# A minibinder against a Weissella cibaria transposase

The target was an IS200/IS605 family transposase from Weissella cibaria, possibly a single domain of it: MVWVTKYRKPVFTTPKLVQDMKDAINCLADNHDVEIQSMKVMPDHVHLLVSFKPKLAPADVVKILKGSSARLWFTAHPETKRKLWGGHLWSPSYYIGMLG

The starting design was an 89-residue minibinder: MSEEELFKEALKEMMKEAEKGYEEAKKKLEEKGEDIDSEEGMKELREKIRKRIKKLLKNIKELKEVIEKFMKEKEGRYLFHFIHVSLSH

The two are predicted to dock like this:
């Protein structure tokens, strides 16, 4: 058995759960001057195409969106914590890259 | 089609290409027994997405022009980013 597991239990498994995560992220983006240009919520990950002013550091945008969305999510869906190691919604890793 | 509609379509095409890049990176990592969340996984994700977006913008001159126009209209105030986050293991 490999010491590092490669399995993620899906959390966003129904249209309602997908929409609830979309609503949380849209709300956070609106409150922080981040425009969501496109969003895909998959059962075990999220992809965003966003735009924001150059004064915002990209890492800070990601911290806000990940941290606050996890808090909002667990407030609304506390039962999903048992699906996730350590009670954290998001993996520590992420990718953010400028597209143009 | 209006320029705003063209801009919206360009963003949709960019997301489609980014998702294709993600799937390509995921396949390559599965062949190696690596996870998308690893350092190698994030590197592969970056490479596949950037390559596909660059090709899209080079092959469709109109999309590049629309994006550049909207960036000028926002006075260079907005930067576009693709973000990937995964659920905890």

The binder had three helices and one strand. That strand, residues 79 to 85, lay between two target strands, making backbone hydrogen bonds with target V46, L48, V50 and F52 on one side and Y95, G97 and L99 on the other. The binder's helices lay against the shared sheet, and its tail reached the loops around target W90.

All structures and binding effects here came from computation rather than measurement. Each design was made from, and compared with, the best one so far, called the baseline.

## The first helix and the loop after it

With L11K applied, predicted binding was greatly reduced. Binder L11, in the first helix, had rested against target Q37 and L49, and the lysine variant could not be placed reliably on the target. A charge was probably costly in this partly hydrophobic patch, and leucine stayed.

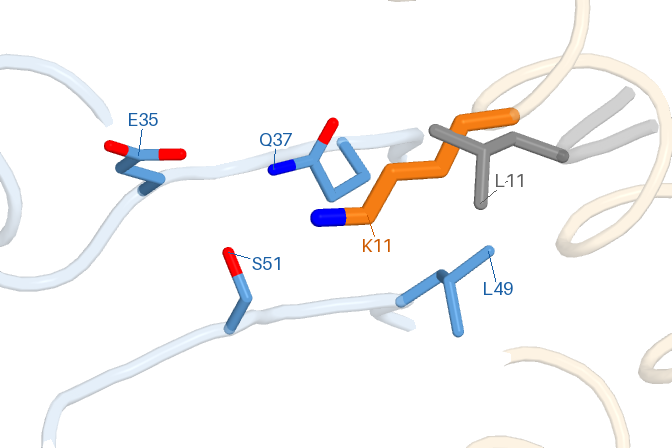
L11K overlaid on the baseline pose near target E35, Q37, L49 and S51, with the old side chain gray, the new one orange and target residues blue. In every panel, a dashed line is a polar contact in that particular model; the description keeps to bonds found in a majority of the models.

D35L made the binder far less sticky toward the target in the prediction. Binder D35, in the loop after the first helix, had formed a salt bridge with target R8. Leucine could offer that arginine no countercharge, which may explain why no convincing complex emerged. The baseline kept its aspartate.

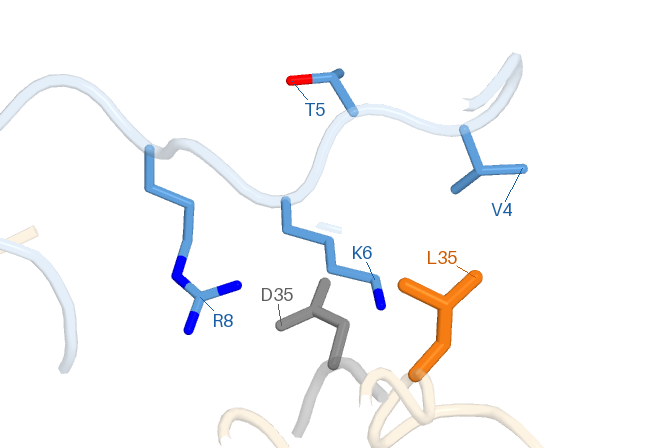
D35L overlaid on the baseline pose, with target V4, T5, K6 and R8.

## The strand and the helix over the sheet

As a result of H81Y, the design gained predicted affinity and became the baseline. On the binder's strand, tyrosine kept the histidine's backbone hydrogen bond with target V50 and touched the same target residues: F52, P58, I96, G97 and M98. The contacts alone therefore did not explain the gain, though a larger, less polar ring plausibly suited this hydrophobic pocket.

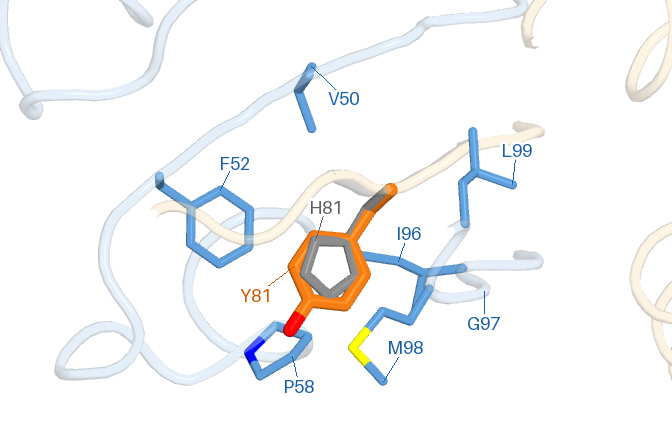
H81Y among target V50, F52, P58, I96, G97, M98 and L99.

Computed affinity decreased sharply with Y22V. Binder Y22 had reached from the first helix to target H45 and H47, whereas the valine variant found no well-defined binding position. Valine was probably too short to cover those rings, and its branched side chain is also less comfortable in a helix.

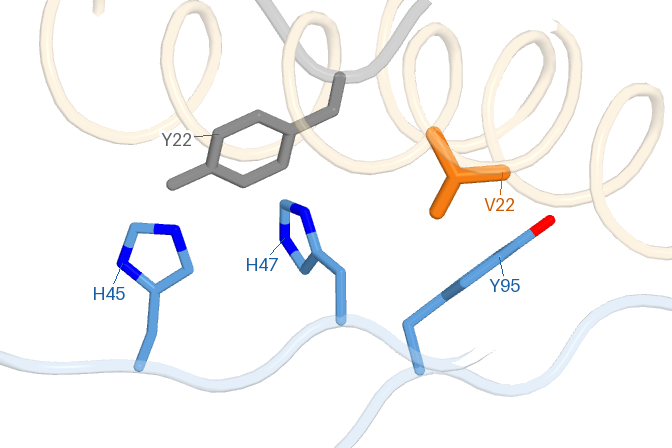
Y22V superimposed on the baseline pose, with target H45, H47 and Y95.

With Y22N at the same position, modelled binding was also greatly reduced, and the placement was again uncertain. Since neither a small hydrophobic residue nor a small polar one replaced it, the tyrosine's reach and flat aromatic face seemed to matter against the two target histidines. Binder Y22 was retained.

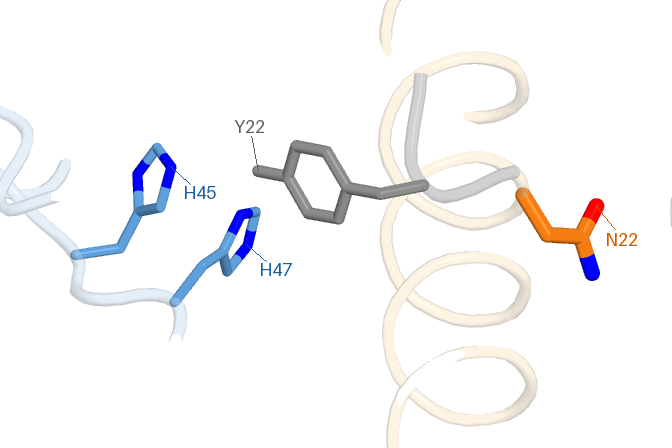
Y22N superimposed on the baseline pose, beside target H45 and H47.

## The tail and the paired strand

S88W rendered the binder less sticky in the model and was not kept. In the tail, tryptophan preserved the serine's backbone hydrogen bond with target L89, added a hydrogen bond to the backbone of target W85, and lay against target W85, H88, W90, S91 and P92. Elsewhere, however, binder D37 lost its hydrogen bond to target S91, binder L87 its backbone hydrogen bond to target R8, and binder H89 its contact with target K6. Accommodating the large ring apparently cost more than it returned.

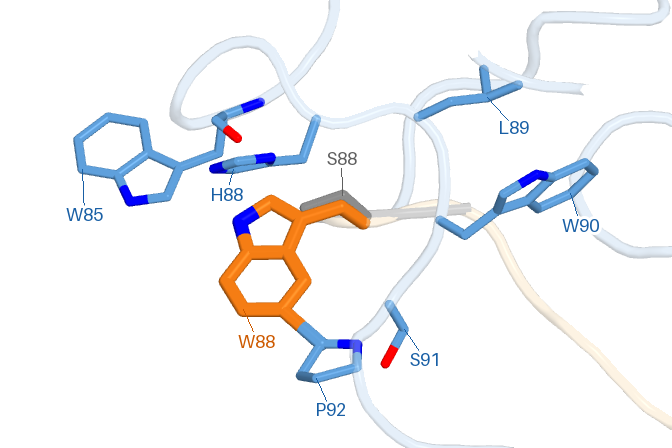
S88W with target W85, H88, L89, W90, S91 and P92.

As a result of V85P, much of the predicted affinity was lost. Binder V85, at the end of the strand, had paired with the backbone of target V46 while touching target V46, K66 and W90. The variant gave no dependable complex, probably because proline lacks an amide hydrogen and restricts the backbone, both of which hinder strand pairing.

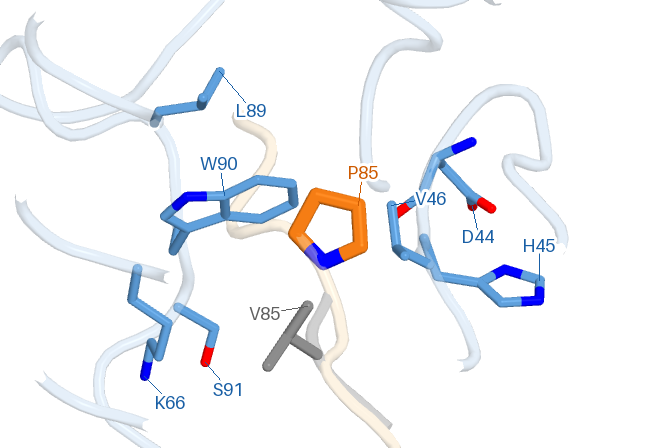
V85P overlaid on the baseline pose, with target D44, H45, V46, K66, L89, W90 and S91.

Predicted affinity increased with F80L, which joined Y81 in the baseline. On the strand, the phenylalanine had lain against target Q37 and S51. Leucine instead touched target L99 and kept the backbone hydrogen bond to it. Binder M15 also gained a contact with target M39, binder F82 one with target L49, and binder E75 a backbone hydrogen bond to target K53. The smaller side chain may have let its neighbours settle closer.

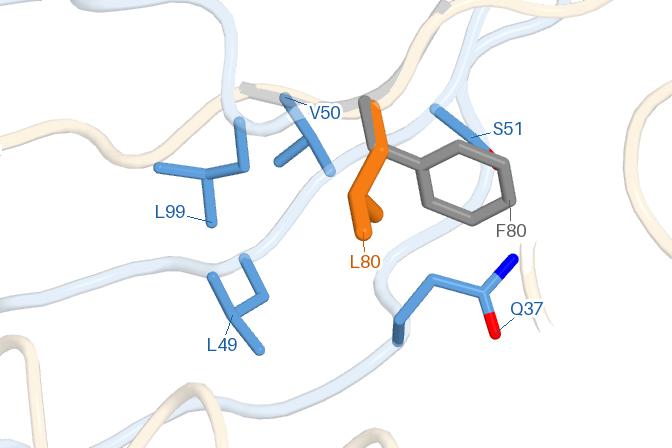
F80L with target Q37, L49, V50, S51 and L99.

With I83P applied, binding was expected to be much weaker. Binder I83, in mid-strand, had paired with the backbone of target L48 and nestled among target L48, V50, V62 and I96. The binder now shifted, so that the proline paired with target V46 and touched target W90. New contacts, including a salt bridge from binder K26 to target D44, did not compensate. Proline seemed incompatible with the original strand register, and isoleucine stayed.

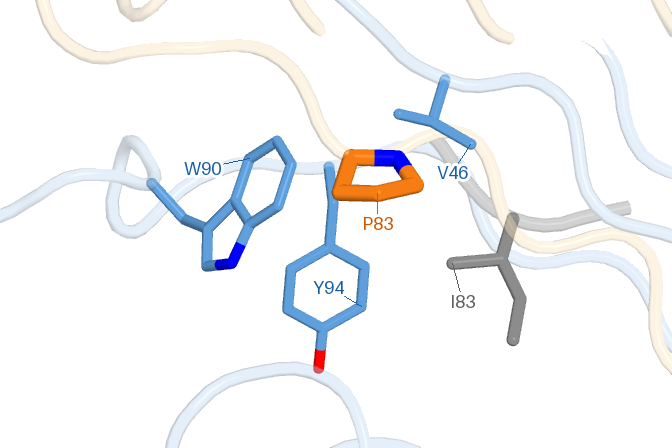
I83P with the old binder laid onto the new pose, near target V46, W90 and Y94.

## The second helix and the strand's surroundings

R46I left the binder less sticky toward the target in the prediction and was dropped. Both side chains touched target Y95 from the second helix, but binder I49 lost its own contact with that tyrosine, and binder D37 no longer rested against target S93. Binder K74 gained a contact with target E35. The branched isoleucine may have disturbed how the helix was seated.

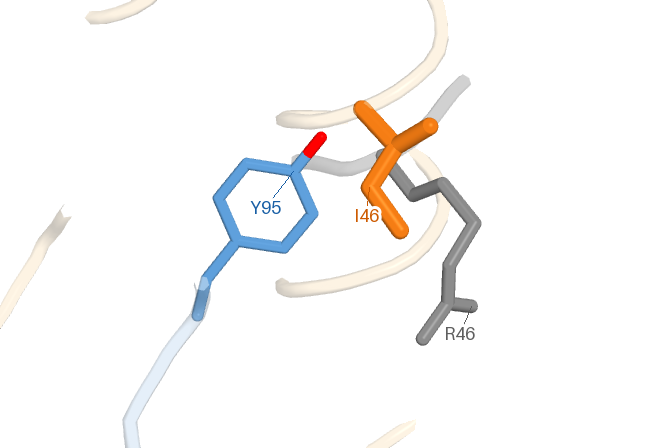
R46I beside target Y95.

With Y81F, predicted affinity was essentially neither gained nor lost, so tyrosine remained. Phenylalanine kept the backbone bond with target V50 and the same pocket neighbours. The hydroxyl thus appeared dispensable, suggesting that the earlier gain over histidine came from the six-membered ring.

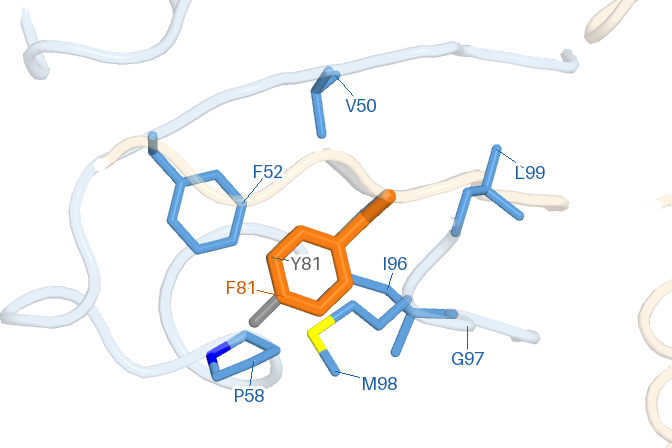
Y81F among target V50, F52, P58, I96, G97, M98 and L99.

As a result of Y78Q, computed affinity increased, and the substitution was carried forward. In the loop before the strand, tyrosine had leaned on target S51, F52 and K53. Glutamine kept the first two contacts and added a hydrogen bond to target S51. That polar match may have outweighed the loss of binder M15's contact with target M39 and binder E75's backbone hydrogen bond to target K53.

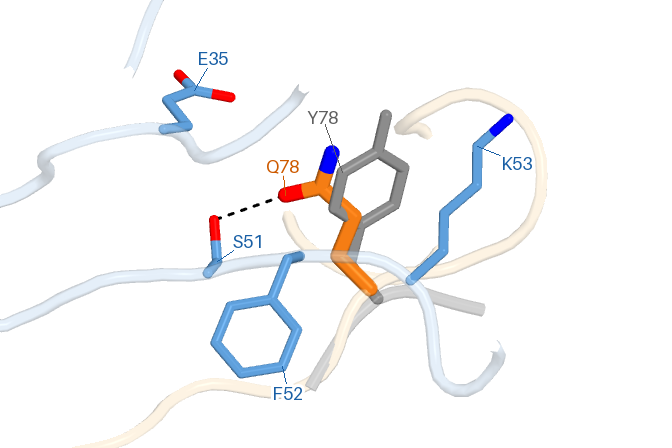
Y78Q with target E35, S51, F52 and K53.

With H84M applied, modelled binding was severely reduced. Binder H84, on the strand, had paired with the backbone of target Y95, touched target H45 and H47, and hydrogen-bonded to the latter. The methionine variant had no trustworthy placement. The missing ring, the missing hydrogen bond or both could have been responsible, and histidine stayed.

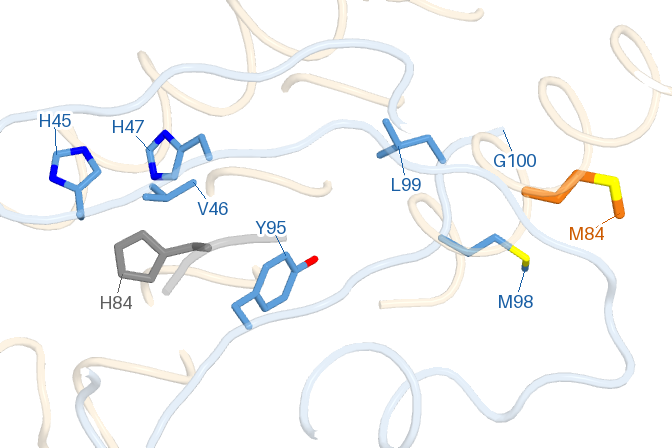
H84M overlaid on the baseline pose, with target H45, V46, H47, Y95, M98, L99 and G100.

## Across the loops, helices and strand

Together, D35E, R46V and I83K made the binder far less sticky in the model, and no reliable complex formed. Glutamate kept the charge that had paired with target R8 but lengthened its reach, valine shortened the side chain over target Y95, and lysine brought a charge to the site lined by target L48, V50, V62 and I96. Burying that charge was a plausible problem, but the three effects could not be separated.

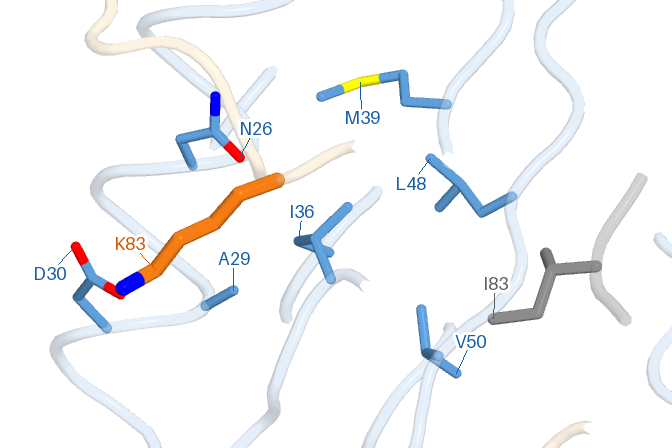
I83K overlaid on the baseline pose, with target N26, A29, D30, I36, M39, L48 and V50.

The combination of D35W, R46K and S88N brought a large loss of predicted affinity, leaving the baseline unchanged. Tryptophan removed the acidic partner of target R8, lysine kept a positive charge at the position facing target Y95, and asparagine replaced the tail serine that had paired with target L89. The binder's position was unresolved. Losing the salt bridge would fit the D35L result, although the other substitutions may have contributed.

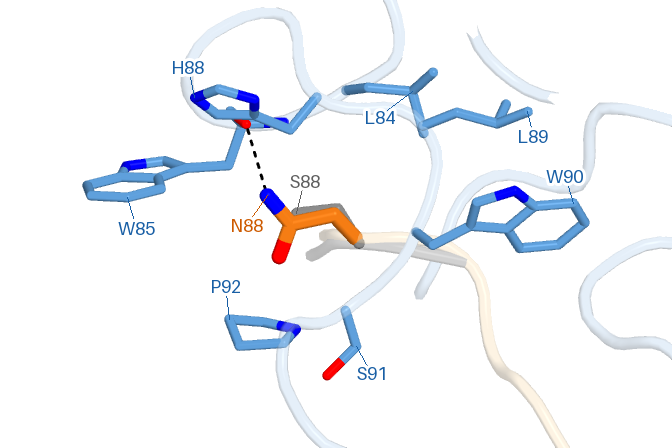
S88N with target L84, W85, H88, L89, W90, S91 and P92.

As a result of L57F, E75Q and L87P, predicted affinity increased, and all three were kept. In the second helix, binder F57 rested on target G100, which leucine had only grazed. Binder Q75, in the loop before the strand, exchanged a marginal contact with target K53 for a hydrogen bond to target E35. In the tail, binder P87 still touched target V11, F12, D44 and W90, but gave up contacts with target P10 and L89 and backbone hydrogen bonds with target R8 and D44.

Binder D37 also lost its hydrogen bond to target S91, binder I53 its contact with target L99, and binder K74 its salt bridge with target E35. The contacts did not readily explain the net gain, and no single substitution could be credited.

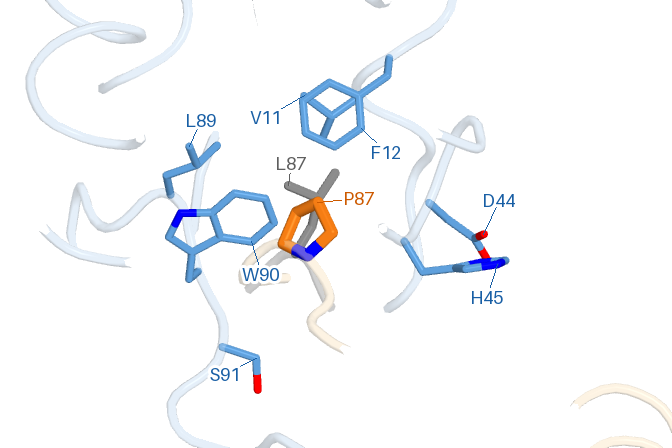
L87P with target V11, F12, D44, H45, L89, W90 and S91.

## The whole interface

That design was the best overall, carrying L57F, E75Q, Y78Q, F80L, H81Y and L87P. It was predicted to bind far better than the start, with a confidently modelled interface.

Its sequence was: MSEEELFKEALKEMMKEAEKGYEEAKKKLEEKGEDIDSEEGMKELREKIRKRIKKLFKNIKELKEVIEKFMKEKQGRQLLYFIHVSPSH

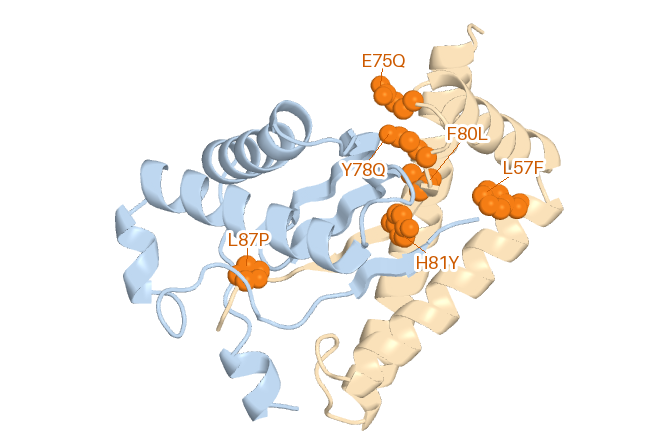
The final complex, with the target pale blue, the binder pale orange and side chains that differ from the start as orange spheres.

The predictions favored a binder strand paired along both edges with the target's sheet. On one face, they favored a six-membered aromatic ring at binder position 81 and hydrophobic, strand-forming residues at 83 and 85. On the other, leucine was preferred to phenylalanine at 80, while binder H84 and Y22 supplied rings against target H45 and H47.

Around the strand, they favored a hydrophobic residue at binder position 11, aspartate at 35 facing target R8, arginine over isoleucine at 46, a hydrogen-bonding glutamine at 78 and serine over tryptophan at 88. Binder F57, Q75 and P87 were supported only as a set. The changes to avoid, by these predictions, were proline within the paired strand (though it was accommodated in the tail), lysine at hydrophobic contacts, loss of the acid at 35, and loss of the rings beside the target's histidines.